Biochemist: The target is a DUF736 domain-containing protein from Hyphomicrobiales, with this sequence: MAIIGNFSTNGNTITGQVRTLTVQMKARLVPIQRTSRDAPDFRVMAGMAEVGAGWNATSTDGEPYISVKLDDPSFAFPINAALWPSQADGDYDLVWNRPKRDA

The starting minibinder is: SLRARLARLRRLREEYRREYLMLRRRLRRLEERRAHGHHDHHDREELEQEIRETRLEAGMADFMKRQYEEEIREVEAQL

Co-folded model of the target and the binder:
Amino acid sequence: MAIIGNFSTNGNTITGQVRTLTVQMKARLVPIQRTSRDAPDFRVMAGMAEVGAGWNATSTDGEPYISVKLDDPSFAFPINAALWPSQADGDYDLVWNRPKRDA
Amino acid sequence: SLRARLARLRRLREEYRREYLMLRRRLRRLEERRAHGHHDHHDREELEQEIRETRLEAGMADFMKRQYEEEIREVEAQL
Repeated sequence: MAIIGNFSTNGNTITGQVRTLTVQMKARLVPIQRTSRDAPDFRVMAGMAEVGAGWNATSTDGEPYISVKLDDPSFAFPINAALWPSQADGDYDLVWNRPKRDA
Repeated sequence: SLRARLARLRRLREEYRREYLMLRRRLRRLEERRAHGHHDHHDREELEQEIRETRLEAGMADFMKRQYEEEIREVEAQL
């Protein structure tokens, strides 16, 4: 499990940075109006590039978080992560866990 | 085969479900220590950090379980 970014609420957007060994980008979660129940609540932008989407979610314990999927032609694989509230109101940690493989 | 993949996904989902439950039990024990212990400033800070880390681990185990649940539904739809 790793924290791969830090984000803060800035008006209606959530802005911050993704930092891995190969991905270092400033990113914004921009609210969008949902068109269906499965549509995302956020578009993830890095400059002019759309690099992903986000969904408001609630954990089994009732804790709110944002499910984030990052995908871009430059990535070998999509990045699935979660934005969890951190200690300060309006702040988030972007947390990733390596998917387990069978055998 | 899709059935073999489905079996693997179900095992992985179950692994994270078990991890989640274990972390929830650990979290409750830590919270009980916080409520019942006499703590100086240093001990309180260490306990609060351990609680935050355990809560995050539990949240991520639940998140991973849900990722596998979605994948299971997608594979089931192809059968």

All structures and binding outcomes here are predictions, untested by experiment.

What do the binder changes L12N and A58K do to affinity?

Structural biologist: They raise predicted affinity, making this variant the incumbent. Position 12, in the first helix, touches target K100 either way. In the second helix, A58 has no stable partner, whereas lysine forms salt bridges with target D61 and E63. That charge pairing plausibly helps, though neither change is tested alone.

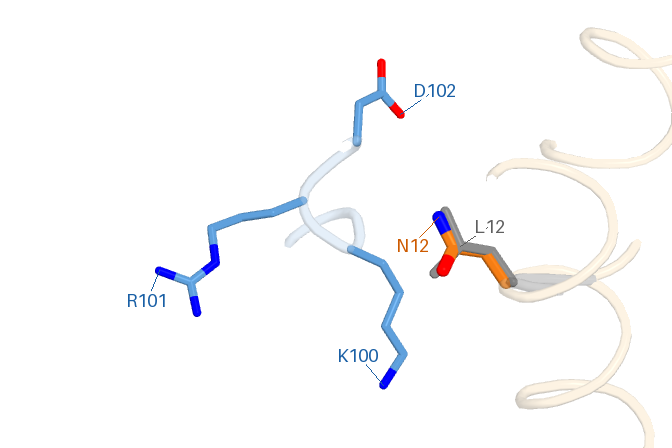
L12N beside target K100, R101 and D102, with the old side chain gray, the new one orange and target residues blue. Throughout, dashed lines are the polar contacts of just the one model drawn; only those that persist from model to model count as bonds in the text.

Biochemist: Would M60W with F63V disrupt binding?

Structural biologist: Yes, predicted binding is severely disrupted. In the incumbent, M60 rests against target M1, W84, V95 and W96, and F63 covers target strand residues Y65, S67 and N80 through A82. The variant cannot be placed reliably, so crowding by tryptophan and a gap left by valine are only guesses.

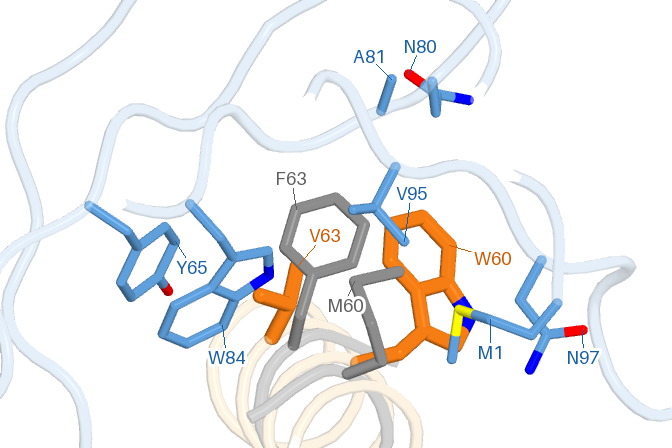
M60W and F63V with target M1, Y65, N80, W84 and V95.

Biochemist: True or false: Y20F with Q67L strengthens binding.

Structural biologist: True, modelled binding improves, and both changes carry forward. F20 still lies against target T60 and D61, without tyrosine's hydrogen bond to D61. L67 settles against target N80, which glutamine only grazes. More nonpolar packing may help, but the credit cannot be divided.

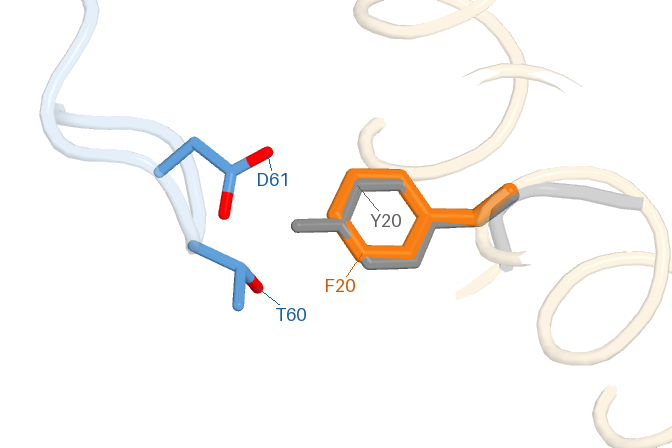
Y20F beside target T60 and D61.

Biochemist: Judge the variant with L9F, R55G and F63Y: does binding drop?

Structural biologist: Yes, it drops in the prediction. F9 reaches target D102, and Y63 keeps phenylalanine's contacts while hydrogen bonding to the backbone of target A81. However, G55 loses the salt bridge to target E63, and binder L67 leaves target N80. Glycine may loosen the helix, or burying the hydroxyl may be costly.

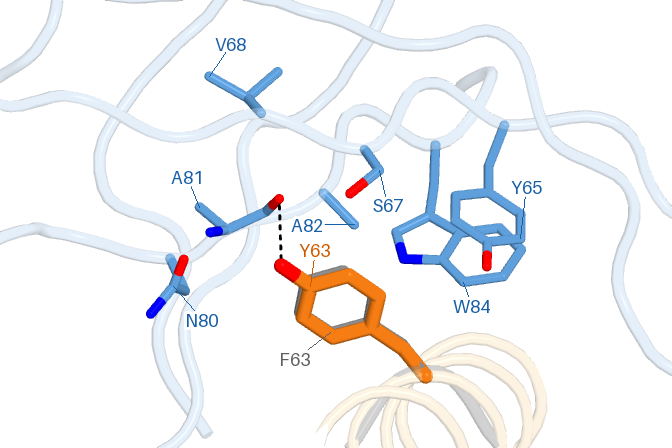
F63Y among target Y65, S67, N80, A81 and A82.

Biochemist: I only have budget for variants that improve binding. Does R8A with E15Q and E57R qualify?

Structural biologist: It doesn't; predicted binding is about flat. A8 gives up a hydrogen bond to the backbone of target D102, and Q15 touches target K100 without the former salt bridge. Position 57 meets target M1 with either charge. None of the original charges seems essential.

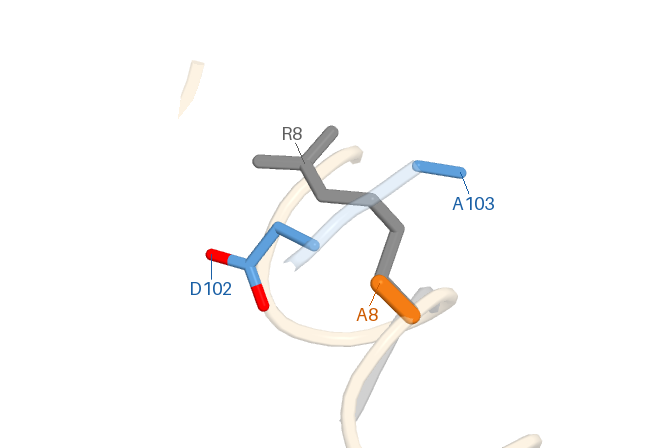
R8A near target D102 and A103.

Biochemist: What do R8F, R52Y and M60Q do to affinity?

Structural biologist: They leave computed affinity about the same, so the incumbent stays. F8 trades its hydrogen bond for wider packing along target K100 to D102. Y52 retains target Q87, touches S86 and hydrogen bonds to D93. Q60 keeps methionine's packing against target M1 and V95, loses W96, and hydrogen bonds to W84, N97 and the V95 backbone. Gains and losses may cancel.

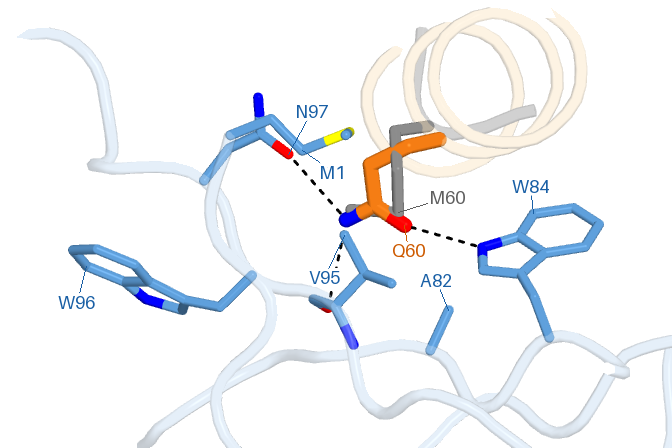
M60Q among target M1, W84, V95, W96 and N97.

Biochemist: Would R24Y with L56F disrupt binding?

Structural biologist: Yes, predicted binding falls sharply. Y24 touches target D61 but cannot replace arginine's salt bridge. L56 fits against target M1, W84 and V95, whereas phenylalanine merely brushes M1, W84 and D93. Either the lost charge or an ill-fitting ring could be responsible.

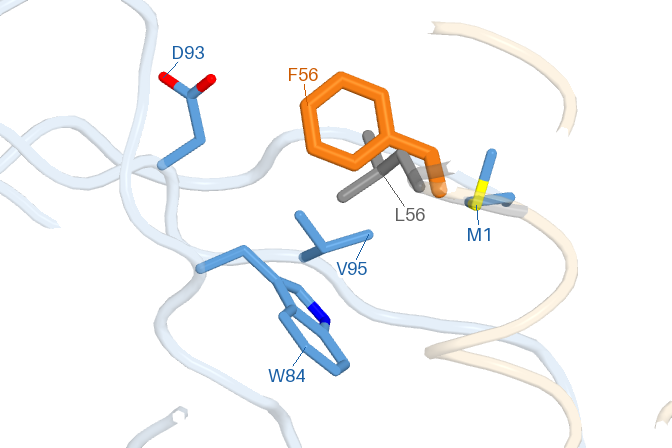
L56F with target M1, W84, D93 and V95.

Biochemist: True or false: L56F strengthens binding when paired with N12T.

Structural biologist: False; modelled binding gets much weaker. T12 nearly loses contact with target K100. F56 lies against target M1 and W84 but still misses V95. With two large losses sharing L56F, I infer that leucine's shape suits this hydrophobic patch better than a broad, rigid ring.

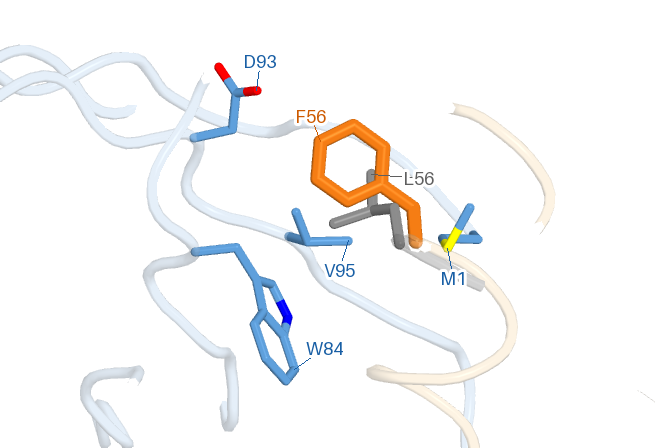
L56F near target M1, W84, D93 and V95.

Biochemist: Judge R8Y, M64R and K65S together: does binding drop?

Structural biologist: No, it is predicted to hold roughly steady, and the incumbent stays. Y8 preserves arginine's contacts with target D102, and S65 loses only a glancing touch on target T60. Where M64 rests against target N97, arginine hydrogen bonds to N97 and the N80 backbone and reaches P99. Those bonds may only repay the cost of shedding water.

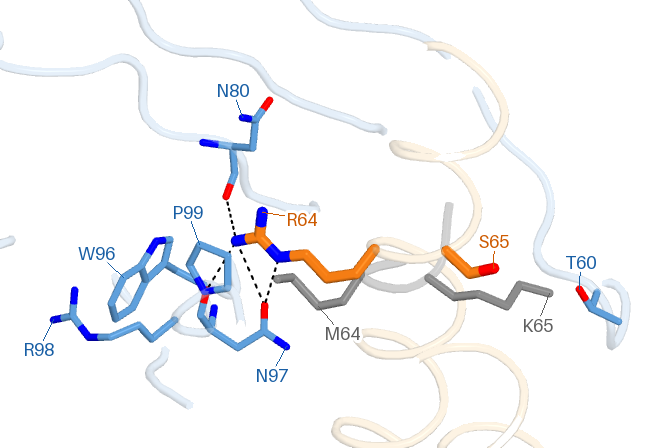
M64R and K65S with target T60, N80, N97 and P99.

Biochemist: Does E57D with R66Q earn a place in my budget?

Structural biologist: It doesn't; expected binding goes down. The shorter D57 scarcely reaches target M1. Q66 exchanges arginine's contacts with target T58, S59 and T60 for a hydrogen bond to Y65. This pair cannot tell us which loss matters.

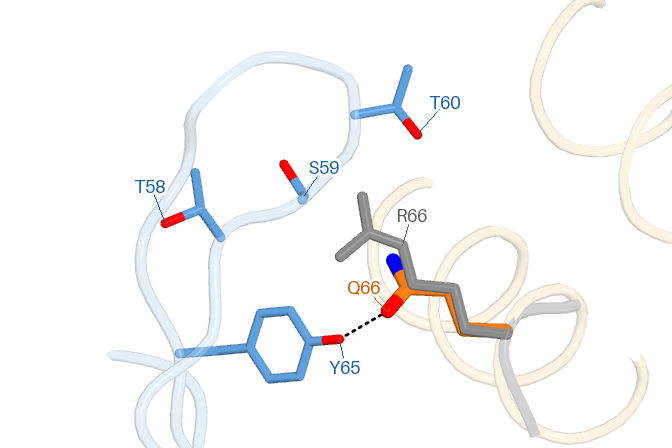
R66Q beside target T58, S59, T60 and Y65.

Biochemist: What happens to affinity with F63M and Y68I?

Structural biologist: Predicted affinity is reduced. M63 keeps target Y65, A81 and A82 but loses S67 and N80, suggesting that a flexible chain covers these strands less well than a ring. I68 also lacks tyrosine's hydrogen bond to the backbone of target K100, so both changes may contribute.

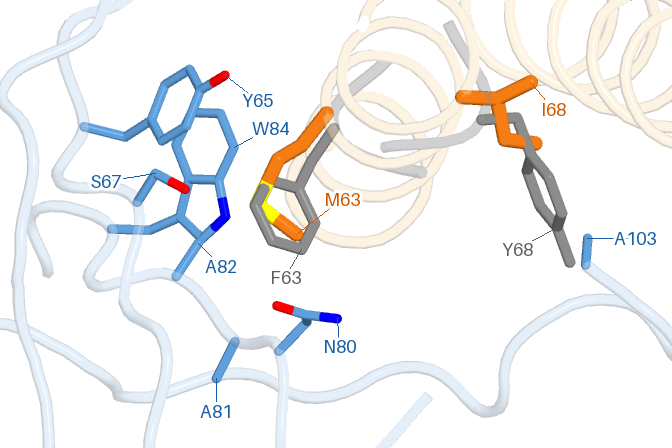
F63M and Y68I with target Y65, S67, N80, A82 and A103.

Biochemist: Would D62V with L67E disrupt binding?

Structural biologist: Yes, computed binding weakens. E67 replaces leucine's packing against target N80 with a hydrogen bond and adds a salt bridge to target K69. V62 touches target S59 but loses aspartate's hydrogen bonds to the side chain and backbone of target T60. The new interactions apparently fail to compensate.

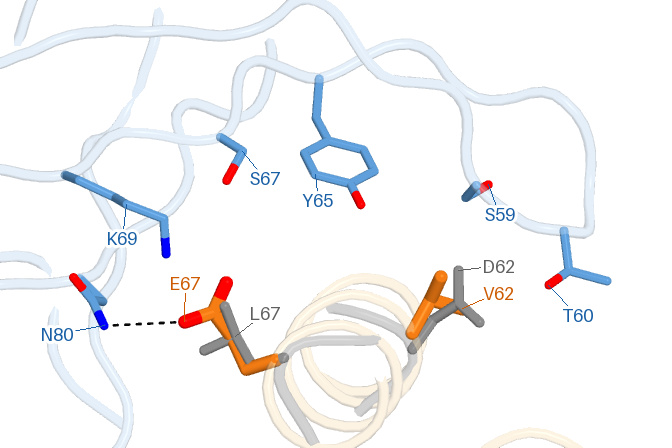
D62V and L67E with target S59, T60, K69 and N80.

Biochemist: True or false: combining Y16E, M60Q and E76R strengthens binding.

Structural biologist: True, predicted binding improves, and this becomes the incumbent. E16 keeps tyrosine's contact with target K100 and adds a salt bridge, as binder E15 loses its own. Q60 again supplies hydrogen bonds that methionine lacks, to target W84, N97 and the V95 backbone. Position 76 has no lasting contact either way. Since M60Q also appears in a neutral variant, it cannot claim the gain alone.

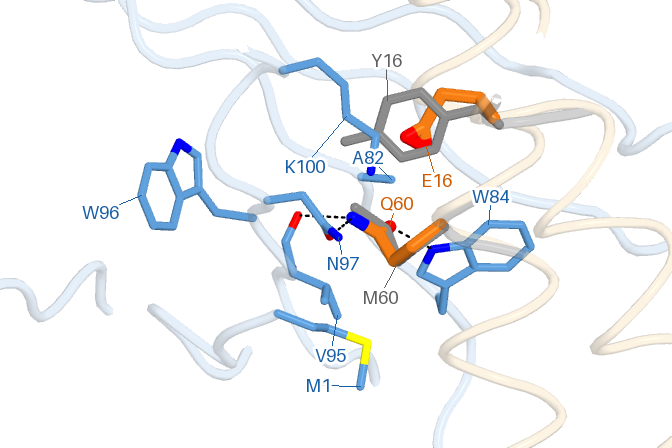
M60Q and Y16E with target M1, W84, V95, N97 and K100.

Biochemist: Judge the E16W and F20A variant: does binding drop?

Structural biologist: Yes, modelled binding drops. W16 lies against target N97 and K100 but forfeits the salt bridge, while A20 loses the ring's packing against target T60 and D61. Binder R55 and K58 also lose their bridges to target E63, so the damage may extend beyond the changed positions.

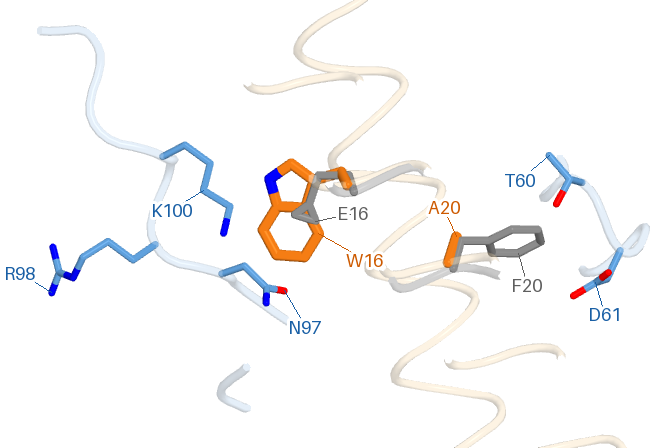
E16W and F20A with target T60, D61, N97 and K100.

Biochemist: On my improvements-only budget, does R55E with R66A qualify?

Structural biologist: It doesn't; predicted binding is essentially flat. E55 loses the salt bridge to target E63, and A66 leaves target T58 and S59, just skimming Y65. Both arginines appear dispensable here, although new contacts, including a bridge from binder E19 to target K100, may compensate.

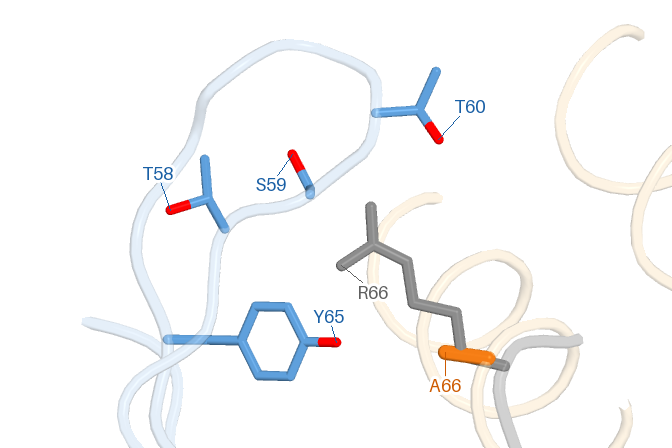
R66A near target T58, S59, T60 and Y65.

Biochemist: What do R17H, R18Q and R66H do to affinity?

Structural biologist: They leave expected affinity about where it is, so the incumbent stays. Positions 17 and 18 have no consistent target partner before or after. H66 loses target T58 and S59, while binder D62 gains packing against target S59 and T60. Again, R66 seems replaceable.

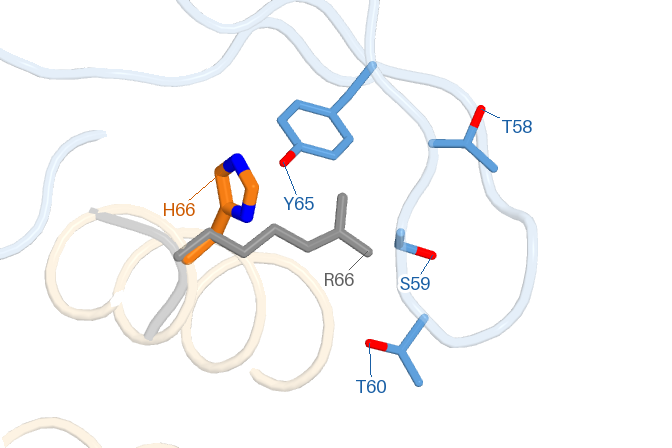
R66H near target T58, S59, T60 and Y65.

Biochemist: Which design comes out best overall?

Structural biologist: The incumbent carrying L12N, Y16E, Y20F, A58K, M60Q, Q67L and E76R. It has a confidently modelled interface and is predicted to bind far better than the start: SLRARLARLRRNREEERREFLMLRRRLRRLEERRAHGHHDHHDREELEQEIRETRLEKGQADFMKRLYEEEIREVRAQL

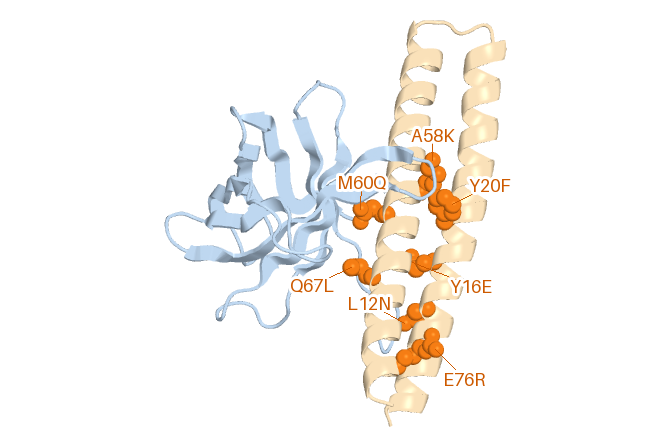
The final complex, with the target pale blue, the binder pale orange and side chains that differ from the start as orange spheres.

Biochemist: So what does this target want from a binder?

Structural biologist: The predictions favor a closely fitting second helix: leucine at 56 against target M1, W84 and V95, phenylalanine at 63 across the strands around target Y65 and A81, and leucine at 67 beside target N80. Position 60 suits a slender chain, either methionine or the hydrogen-bonding glutamine. Aspartate at 62 and tyrosine at 68 provide hydrogen bonds to target T60 and the K100 backbone, respectively.

Around that core, they favor complementary charges: binder R24 and K58 facing the target's acidic D61 and E63 patch, and binder E16 facing target K100. A ring at 20 covers target T60 and D61, while binder positions 8 and 64 appear more forgiving.

Above all, the predictions argue against L56F and against pairing M60W with F63V. Variants that otherwise replace F63, strip the ring from 20 or make 62 nonpolar also fare worse, though each carries other changes. Extra hydrogen bonds or salt bridges do not by themselves ensure better predicted binding.